Designing a nanobody against a bacterial DUF3791 domain-containing protein

An aspartate on a helix, flanked by aromatic side chains and acidic neighbors, was the most distinctive residue of the site on this bacterial DUF3791 domain-containing protein. Every structure and binding effect described here was computed, and none was measured.

Target sequence: MIHCAEKEMDFCIFLIHKLAESWGKSTPEAYKIISDSNILDEYIIPCFDTLHTLGAEYLVEDVTEFVREKGVAL

Starting nanobody: EVQLVESGGGLVQPGGSLTLSCAASGFTVKRSFVAWYRQAPGKKRELVAGVLPFGTTFYMDSVKGRFTISRDNAKNSVYLQMNSLRAEDTAVYYCAARKIGRNPPDYWGQGTLVTVSS

Modelled complex:
Amino acid sequence: MIHCAEKEMDFCIFLIHKLAESWGKSTPEAYKIISDSNILDEYIIPCFDTLHTLGAEYLVEDVTEFVREKGVAL
Amino acid sequence: EVQLVESGGGLVQPGGSLTLSCAASGFTVKRSFVAWYRQAPGKKRELVAGVLPFGTTFYMDSVKGRFTISRDNAKNSVYLQMNSLRAEDTAVYYCAARKIGRNPPDYWGQGTLVTVSS
């Protein structure tokens, strides 16, 4: 079971790096925005089986829209 | 009691068009991951297209440019517009959905048959 959790963790780390790159922010800044929103636990991790097969650009776009809806300046 | 009901399947000639509908009840398609899958006889079920919870759409390469997915929050429905249909698009099409949330269940419709034949 550590194998499944490890893949999900690696995917989340990968996504956070892509978000930081897209937003022009540091990785710690992107992580804080995402961790404050619960999006990892409520969207990314539960949907991992489908999401990890998509190109990163789709997830970056969708997560960015969520963050903008929350009123976070990017 | 969550239901997904697909409709709009049928027989169409190559090059034709169909619109599939996925009507949801018991949950809201807004803030849901909704996707279309298809399964041809003797083949594995494959992802076709979807809409992510916050509105981003995506398409598999085999259908990109020919299929368009849309979400209508007022009607609580998702649509798949299929154009320039080919024989290889023949399959049972399934709508699947998963809400945002911790440990969300997967919901599946019963499927609608699309046959592309001359």
């Amino acid at each position: 079971m550590i194998h499944c959790a490890e893949k999900e963790m690696d995917f989340c780390i990968f996504l956070i790096h892509k978000l930081a790159e897209s937003w022009g922010k540091s990785t710690p800044e992107a992580y804080k925005i995402i961790s404050d929103s619960n999006i990892l636990d409520e969207y990314i991790i539960p949907c991992f089986d489908t999401l990890h097969t998509l190109g990163a650009e789709y997830l970056v776009e969708d997560v960015t829209e969520f963050v903008r809806e929350k009123g976070v300046a990017l | 009691e969550v239901q997904l009901v697909e409709s709009g399947g049928g027989l169409v000639q190559p090059g034709g068009s169909l619109t599939l509908s996925c009507a949801a009840s018991g949950f809201t398609v807004k803030r849901s991951f909704v996707a279309w899958y298809r399964q041809a006889p003797g083949k594995k079920r494959e992802l076709v297209a979807g809409v992510l919870p916050f509105g981003t759409t995506f398409y598999m390469d085999s259908v990109k440019g020919r299929f368009t997915i849309s979400r209508d929050n007022a009607k609580n429905s998702v649509y798949l517009q299929m154009n320039s249909l080919r024989a290889e698009d023949t399959a049972v099409y399934y709508c699947a959905a998963r809400k945002i949330g911790r440990n969300p269940p997967d919901y599946w419709g019963q499927g609608t048959l699309v046959t592309v034949s001359s």

Residues are numbered sequentially along each chain, not by an antibody scheme. The aspartate, target D62, formed hydrogen bonds with the backbone of binder F54, G55 and T56 in CDR2. Around it, binder L52, P53 and F58 lay against a patch that included target Y43, L54 and Y58. CDR1 reached target C47, T50 and E69, while CDR3 ran along the stretch from target D41 to C47. Each new design was made from, and compared with, the best so far, called the working design. All replacements were in the binder.

1. F54→Y with F58→Y was predicted to be harmless, but no improvement. The new ring at 54 still met target Y43, D62, E65 and F66, and the one at 58 still met target L54 and Y58. Neither added hydroxyl found a hydrogen-bond partner, and contacts elsewhere were both gained and lost. The starting nanobody remained the working design.

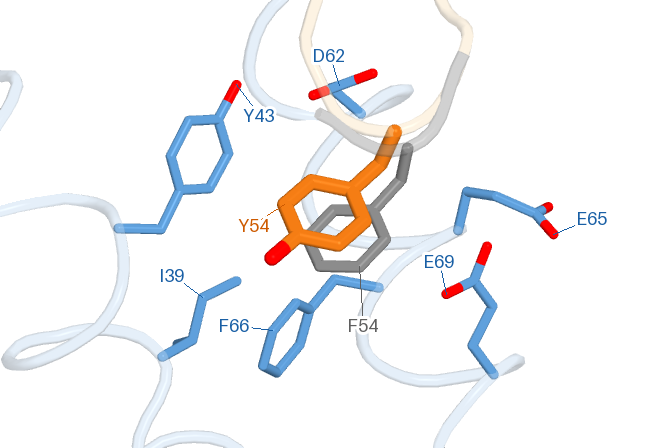
F54→Y near target Y43, D62, E65 and F66, with the old side chain gray, the new one orange and target residues blue. Only one of the repeated predictions is pictured each time, with dashes for its possible hydrogen bonds; the text counts only contacts that most of the models share.

2. I100→L was computed to be favorable. In CDR3, isoleucine had rested against target E42, whereas leucine lay against target Y43. Moving the branch one carbon outward probably let this nonpolar side chain reach a more suitable, aromatic partner. Although binder R98 lost contact with target C47, L100 was carried forward.

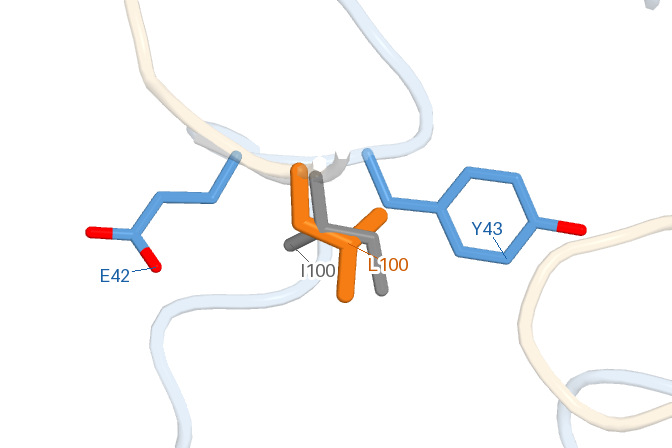
I100→L beside target E42 and Y43.

3. The calculation disfavored R98→F. This CDR3 arginine had donated a hydrogen bond to the backbone of target P46, while phenylalanine only grazed target C47 and T50. A flexible, polar side chain may fit this edge of the site better than a rigid ring. R98 stayed.

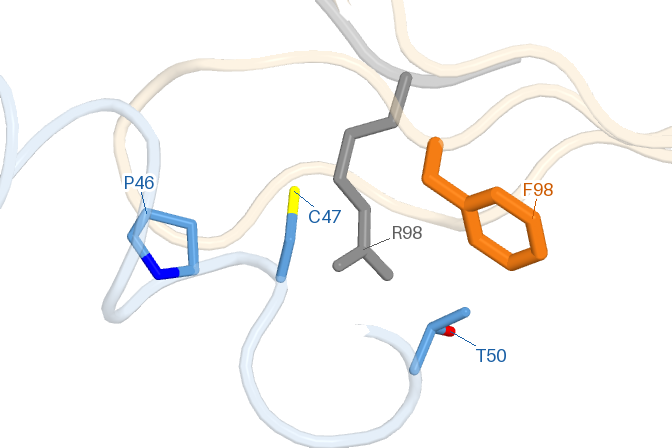
R98→F with target P46, C47 and T50.

4. L52→I was predicted to be very harmful. Leucine had sat against target Y58 and D62, but its isomer gave no reliable model of the complex. Branching next to the backbone may have crowded CDR2, though no new contacts were available to confirm this.

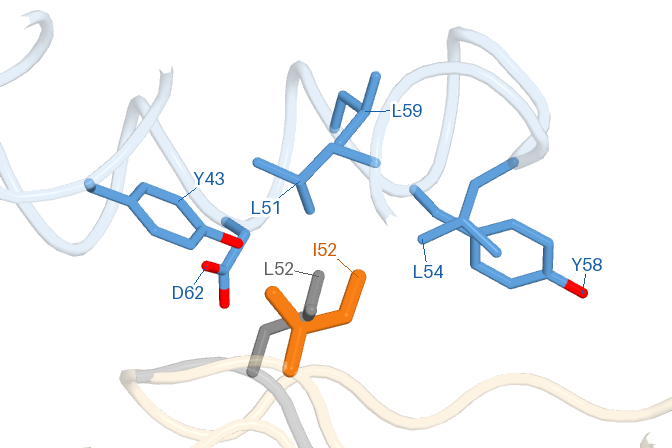
L52→I among target Y43, L54, Y58 and D62.

5. Together, R31→N, R98→Q and R102→E were computed to be strongly unfavorable. The arginines at 31 and 102 had formed salt bridges with target E69 and D41, and R98 had bonded to the target backbone. Their replacements made glancing contact at most, and binder P104 left target P46. Shedding positive charge against an acidic surface was a plausible cause, but no single replacement could be blamed.

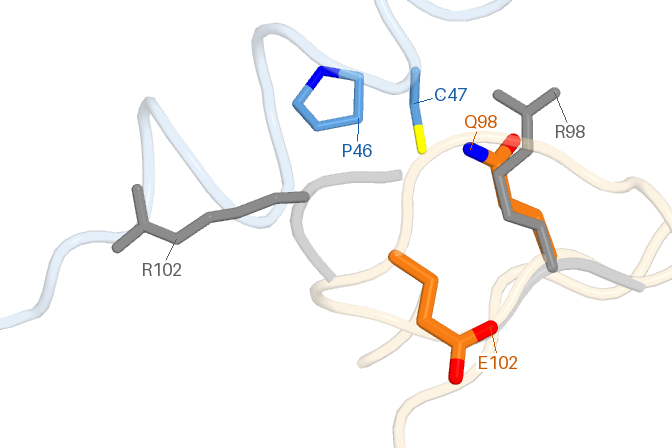
R102→E and R98→Q near target P46 and C47, with the old binder laid onto the new pose.

6. L100→R was heavily disfavored by the calculation. Arginine gained a salt bridge with target E42, but gave up leucine's contact with target Y43 and came close to the like charge of target K70. The ion pair apparently could not repay those costs, so L100 was retained.

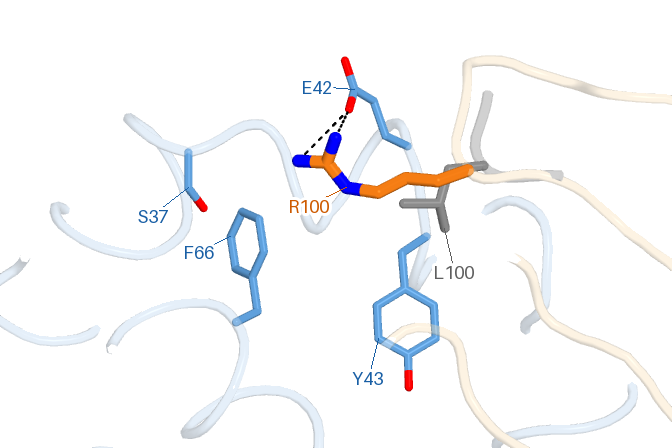
L100→R with target E42, Y43 and F66.

7. The combination of R31→S, L52→R and R102→D was predicted to be very harmful. It removed the side chains that paired with target E69 and D41, and put a charge where leucine had met target Y58 and D62. The binder could not be placed with confidence, and the separate effects remained unknown.

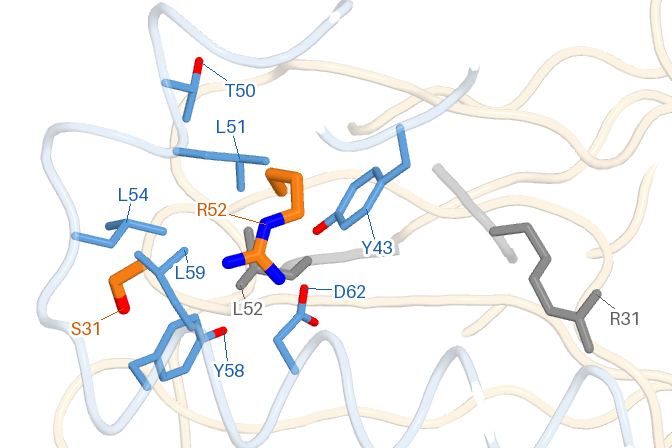
L52→R and R31→S, with target Y43, L54, Y58 and D62.

8. The calculation favored F33→L, F54→A and P104→S together. In CDR1, L33 preserved the contacts with target C47 and T50. A54 gave up target Y43 but still touched target D62, E65 and F66 and kept its backbone hydrogen bond, while S104 let go of target P46. Binder R31 and P53 now reached target F66, and binder L52 reached target L54. Smaller side chains may have let their neighbors settle closer. All three entered the working design, with the credit undivided.

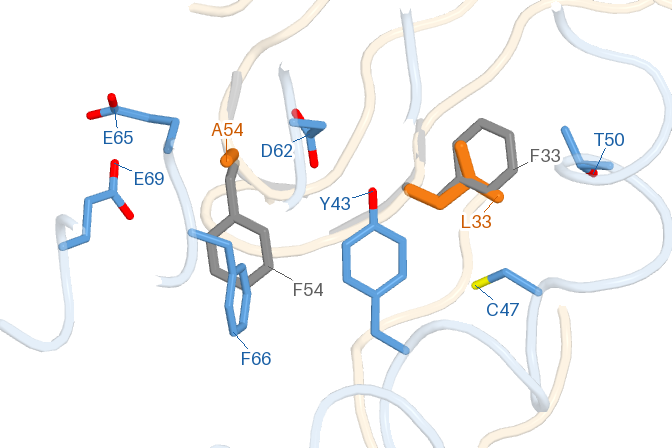
F54→A and F33→L with target Y43, C47, T50, D62 and F66.

9. R98→L with R102→K was computed to be strongly unfavorable. Leucine lost arginine's hold on target P46 and C47 and merely brushed target T50, while lysine scarcely reached target D41, where arginine had rested. Keeping a positive charge at 102 was not enough to sustain this design.

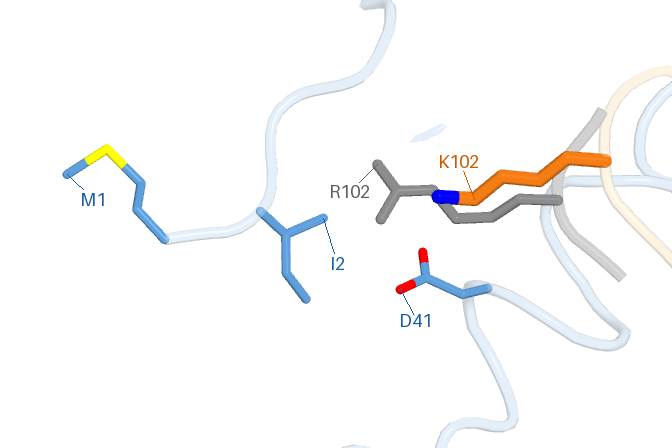
R102→K near target M1, I2 and D41.

10. P53→E was predicted to be severely harmful. Proline had nestled against target Y43 and F66, and with glutamate no dependable binding arrangement emerged. A carboxylate probably suited neither those aromatic rings nor the nearby target D62.

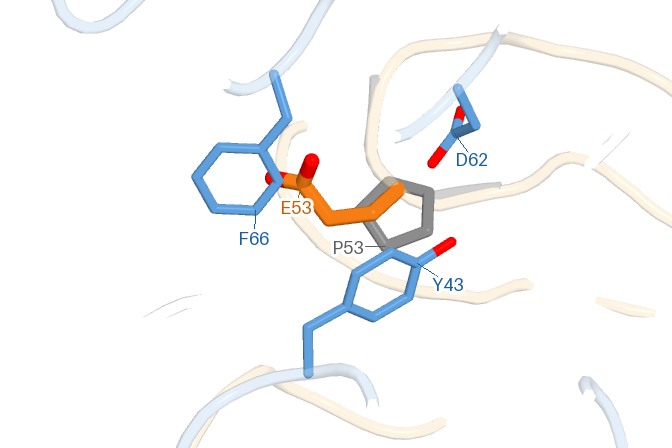
P53→E beside target Y43, D62 and F66.

11. Pairing L52→I with P53→T was strongly disfavored by the calculation. The original pair had covered target Y43, L54, Y58, D62 and F66, but the new complex was too uncertain to interpret. Since L52→I had done similar damage alone, this design said little about threonine.

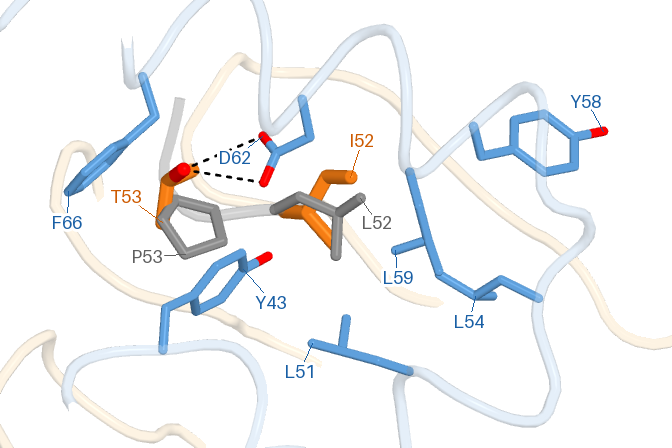
L52→I and P53→T among target Y43, L54, Y58, D62 and F66.

12. A54→V with L100→R was computed to be highly unfavorable. Alanine had fitted against target D62, E65 and F66, and leucine against target Y43 and F66. No trustworthy pose remained. Arginine at 100 had already fared badly, so valine's share was unclear.

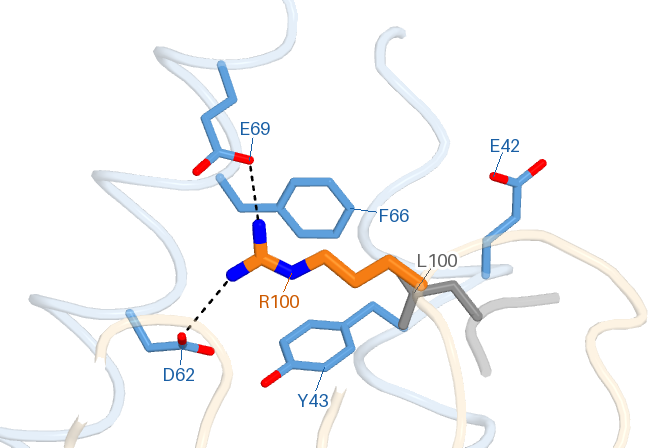
L100→R near target E42, Y43, D62 and F66.

13. R98→G and G101→Y were jointly predicted to be very harmful. Glycine at 98 only skimmed target P46, and tyrosine at 101 lost the backbone-to-backbone hydrogen bond with target E42. The binder shifted, and its T56 lost part of its hold on target Y58, E61 and D62. Replacements in CDR3 thus appeared to disturb CDR2 as well.

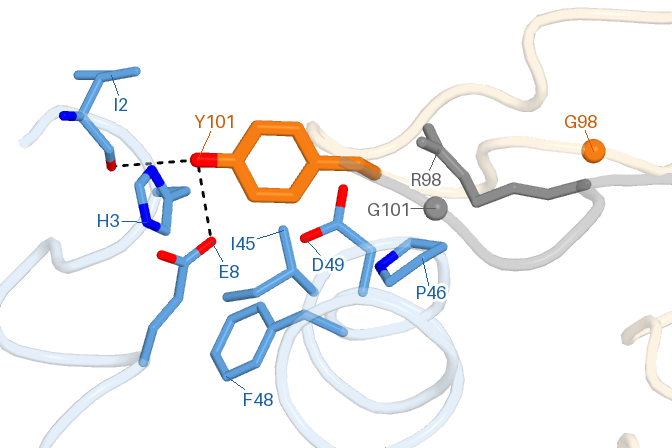
G101→Y and R98→G near target I45, P46 and F48, with the old binder laid onto the new pose.

14. The calculation strongly disfavored the set P53→W, R98→V and R102→N. Tryptophan kept proline's aromatic partners and added target E42 and D62, valine held only target C47, and asparagine hardly met target D41. Meanwhile, binder L100 lost target Y43 and F66, and binder G101 lost its backbone bond. The bulky indole may have displaced CDR3, although that loop's own replacements could also have been responsible.

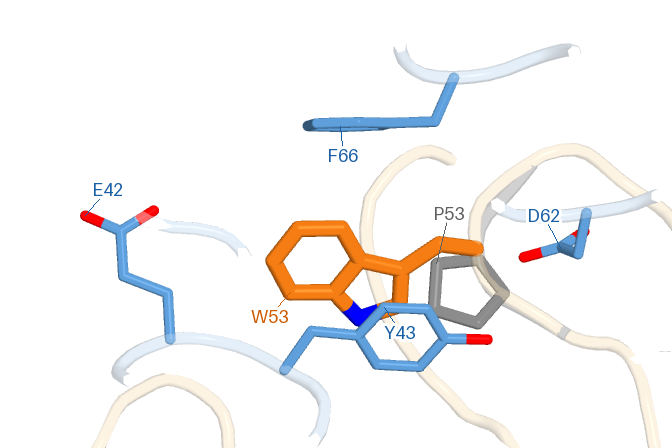
P53→W with target E42, Y43, D62 and F66.

15. L100→P, R102→Y and N103→G together were computed to be very unfavorable. Proline abandoned target Y43 and F66 for a faint touch on target E42. Tyrosine gained a backbone bond to target D41 and contact with target I45, while position 103 stayed off the interface. The lost leucine packing and a loosening at binder T56 may have outweighed the gains.

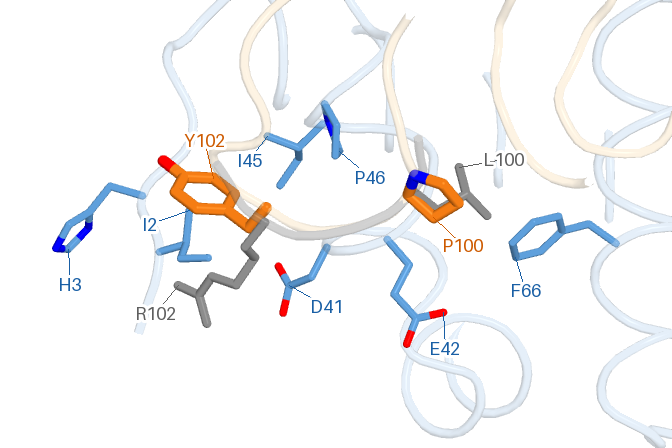
R102→Y and L100→P near target D41, E42, I45 and F66.

16. T57→P with K99→E was predicted to be helpful. Their own contacts did not explain this: before and after, position 57 only grazed target Y58, and position 99 had no lasting partner. Elsewhere, new hydrogen bonds joined binder framework residue Y37 to target T50, and the backbone of binder Y59 to target Y58. An indirect effect on loop shape was plausible, as proline restricts the backbone. Both replacements were carried forward.

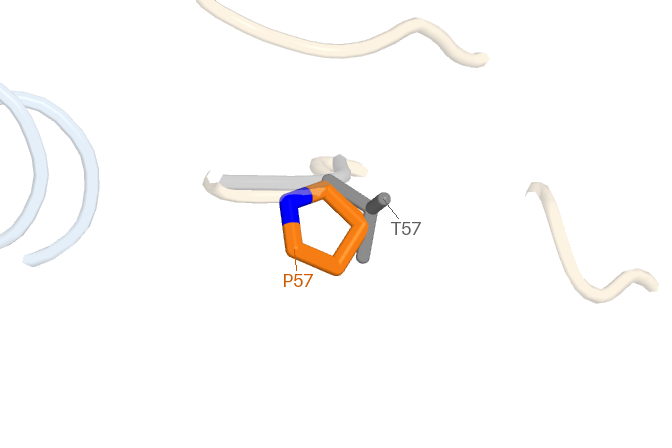
T57→P, with no target residue close enough to be drawn.

17. T56→H with G101→M was computed to be strongly unfavorable. Histidine traded target Y58 for E65 and lost the bond to the backbone of target D62, though its other bonds to that residue survived. Methionine lost glycine's bond to target E42, perhaps because the loop needed glycine's conformational freedom. Binder Y37, Y59 and R98 also lost their hydrogen bonds to the target.

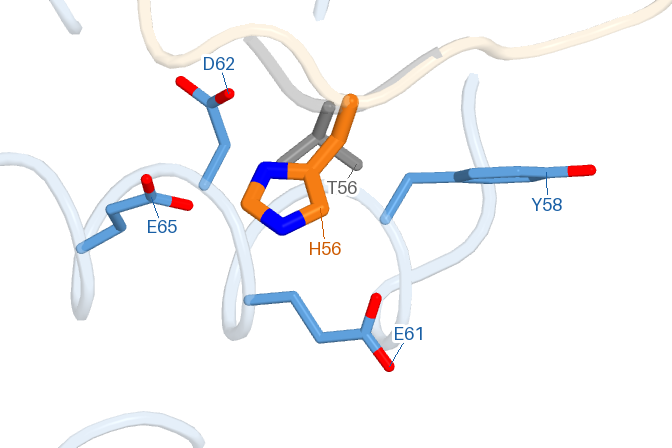
T56→H beside target Y58, E61, D62 and E65.

18. P53→M with R102→L was predicted to be harmless, without clear benefit. Methionine kept target Y43 and F66 and added a backbone bond to target D62. Leucine still lay against target D41, without the salt bridge, and binder R98 lost its bond to target P46. Those polar contacts therefore seemed dispensable in this setting. The working design was unchanged.

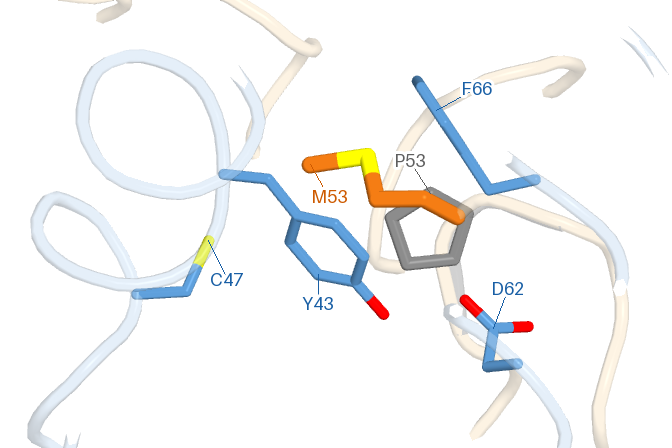
P53→M with target Y43, C47, D62 and F66.

The best overall was design 16, which carried F33→L, F54→A, T57→P, K99→E, I100→L and P104→S. It was computed to be far more favorable than the start, with a confidently predicted interface.

Final nanobody: EVQLVESGGGLVQPGGSLTLSCAASGFTVKRSLVAWYRQAPGKKRELVAGVLPAGTPFYMDSVKGRFTISRDNAKNSVYLQMNSLRAEDTAVYYCAARELGRNSPDYWGQGTLVTVSS

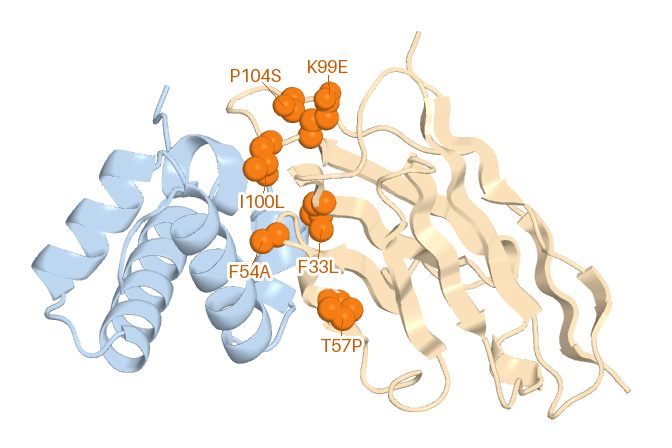
The whole final complex, with the target pale blue, the binder pale orange and side chains that differ from the start as orange spheres.

Against this target, the predictions favored a binder whose backbone at 54 to 56 hydrogen-bonded to target D62, with threonine at 56 and no need for a ring at 54. They favored nonpolar side chains around that center: leucine at 52 and an aromatic residue at 58 against target Y58, and proline or methionine at 53 with leucine at 100 against target Y43 and F66. At the rim, the preferred design set L33 and Y37 by target T50, glycine at 101 against the backbone of target E42, and arginines at 31, 98 and 102 by target E69, P46 and D41, although leucine was tolerated at 102 in one pairing.

The clearest things to avoid, according to the predictions, were isoleucine at 52, glutamate at 53, arginine at 100 and phenylalanine at 98. Designs that replaced binder R31, T56 or G101, or put other residues at 98, were also disfavored, but always alongside other replacements, so those warnings were less certain.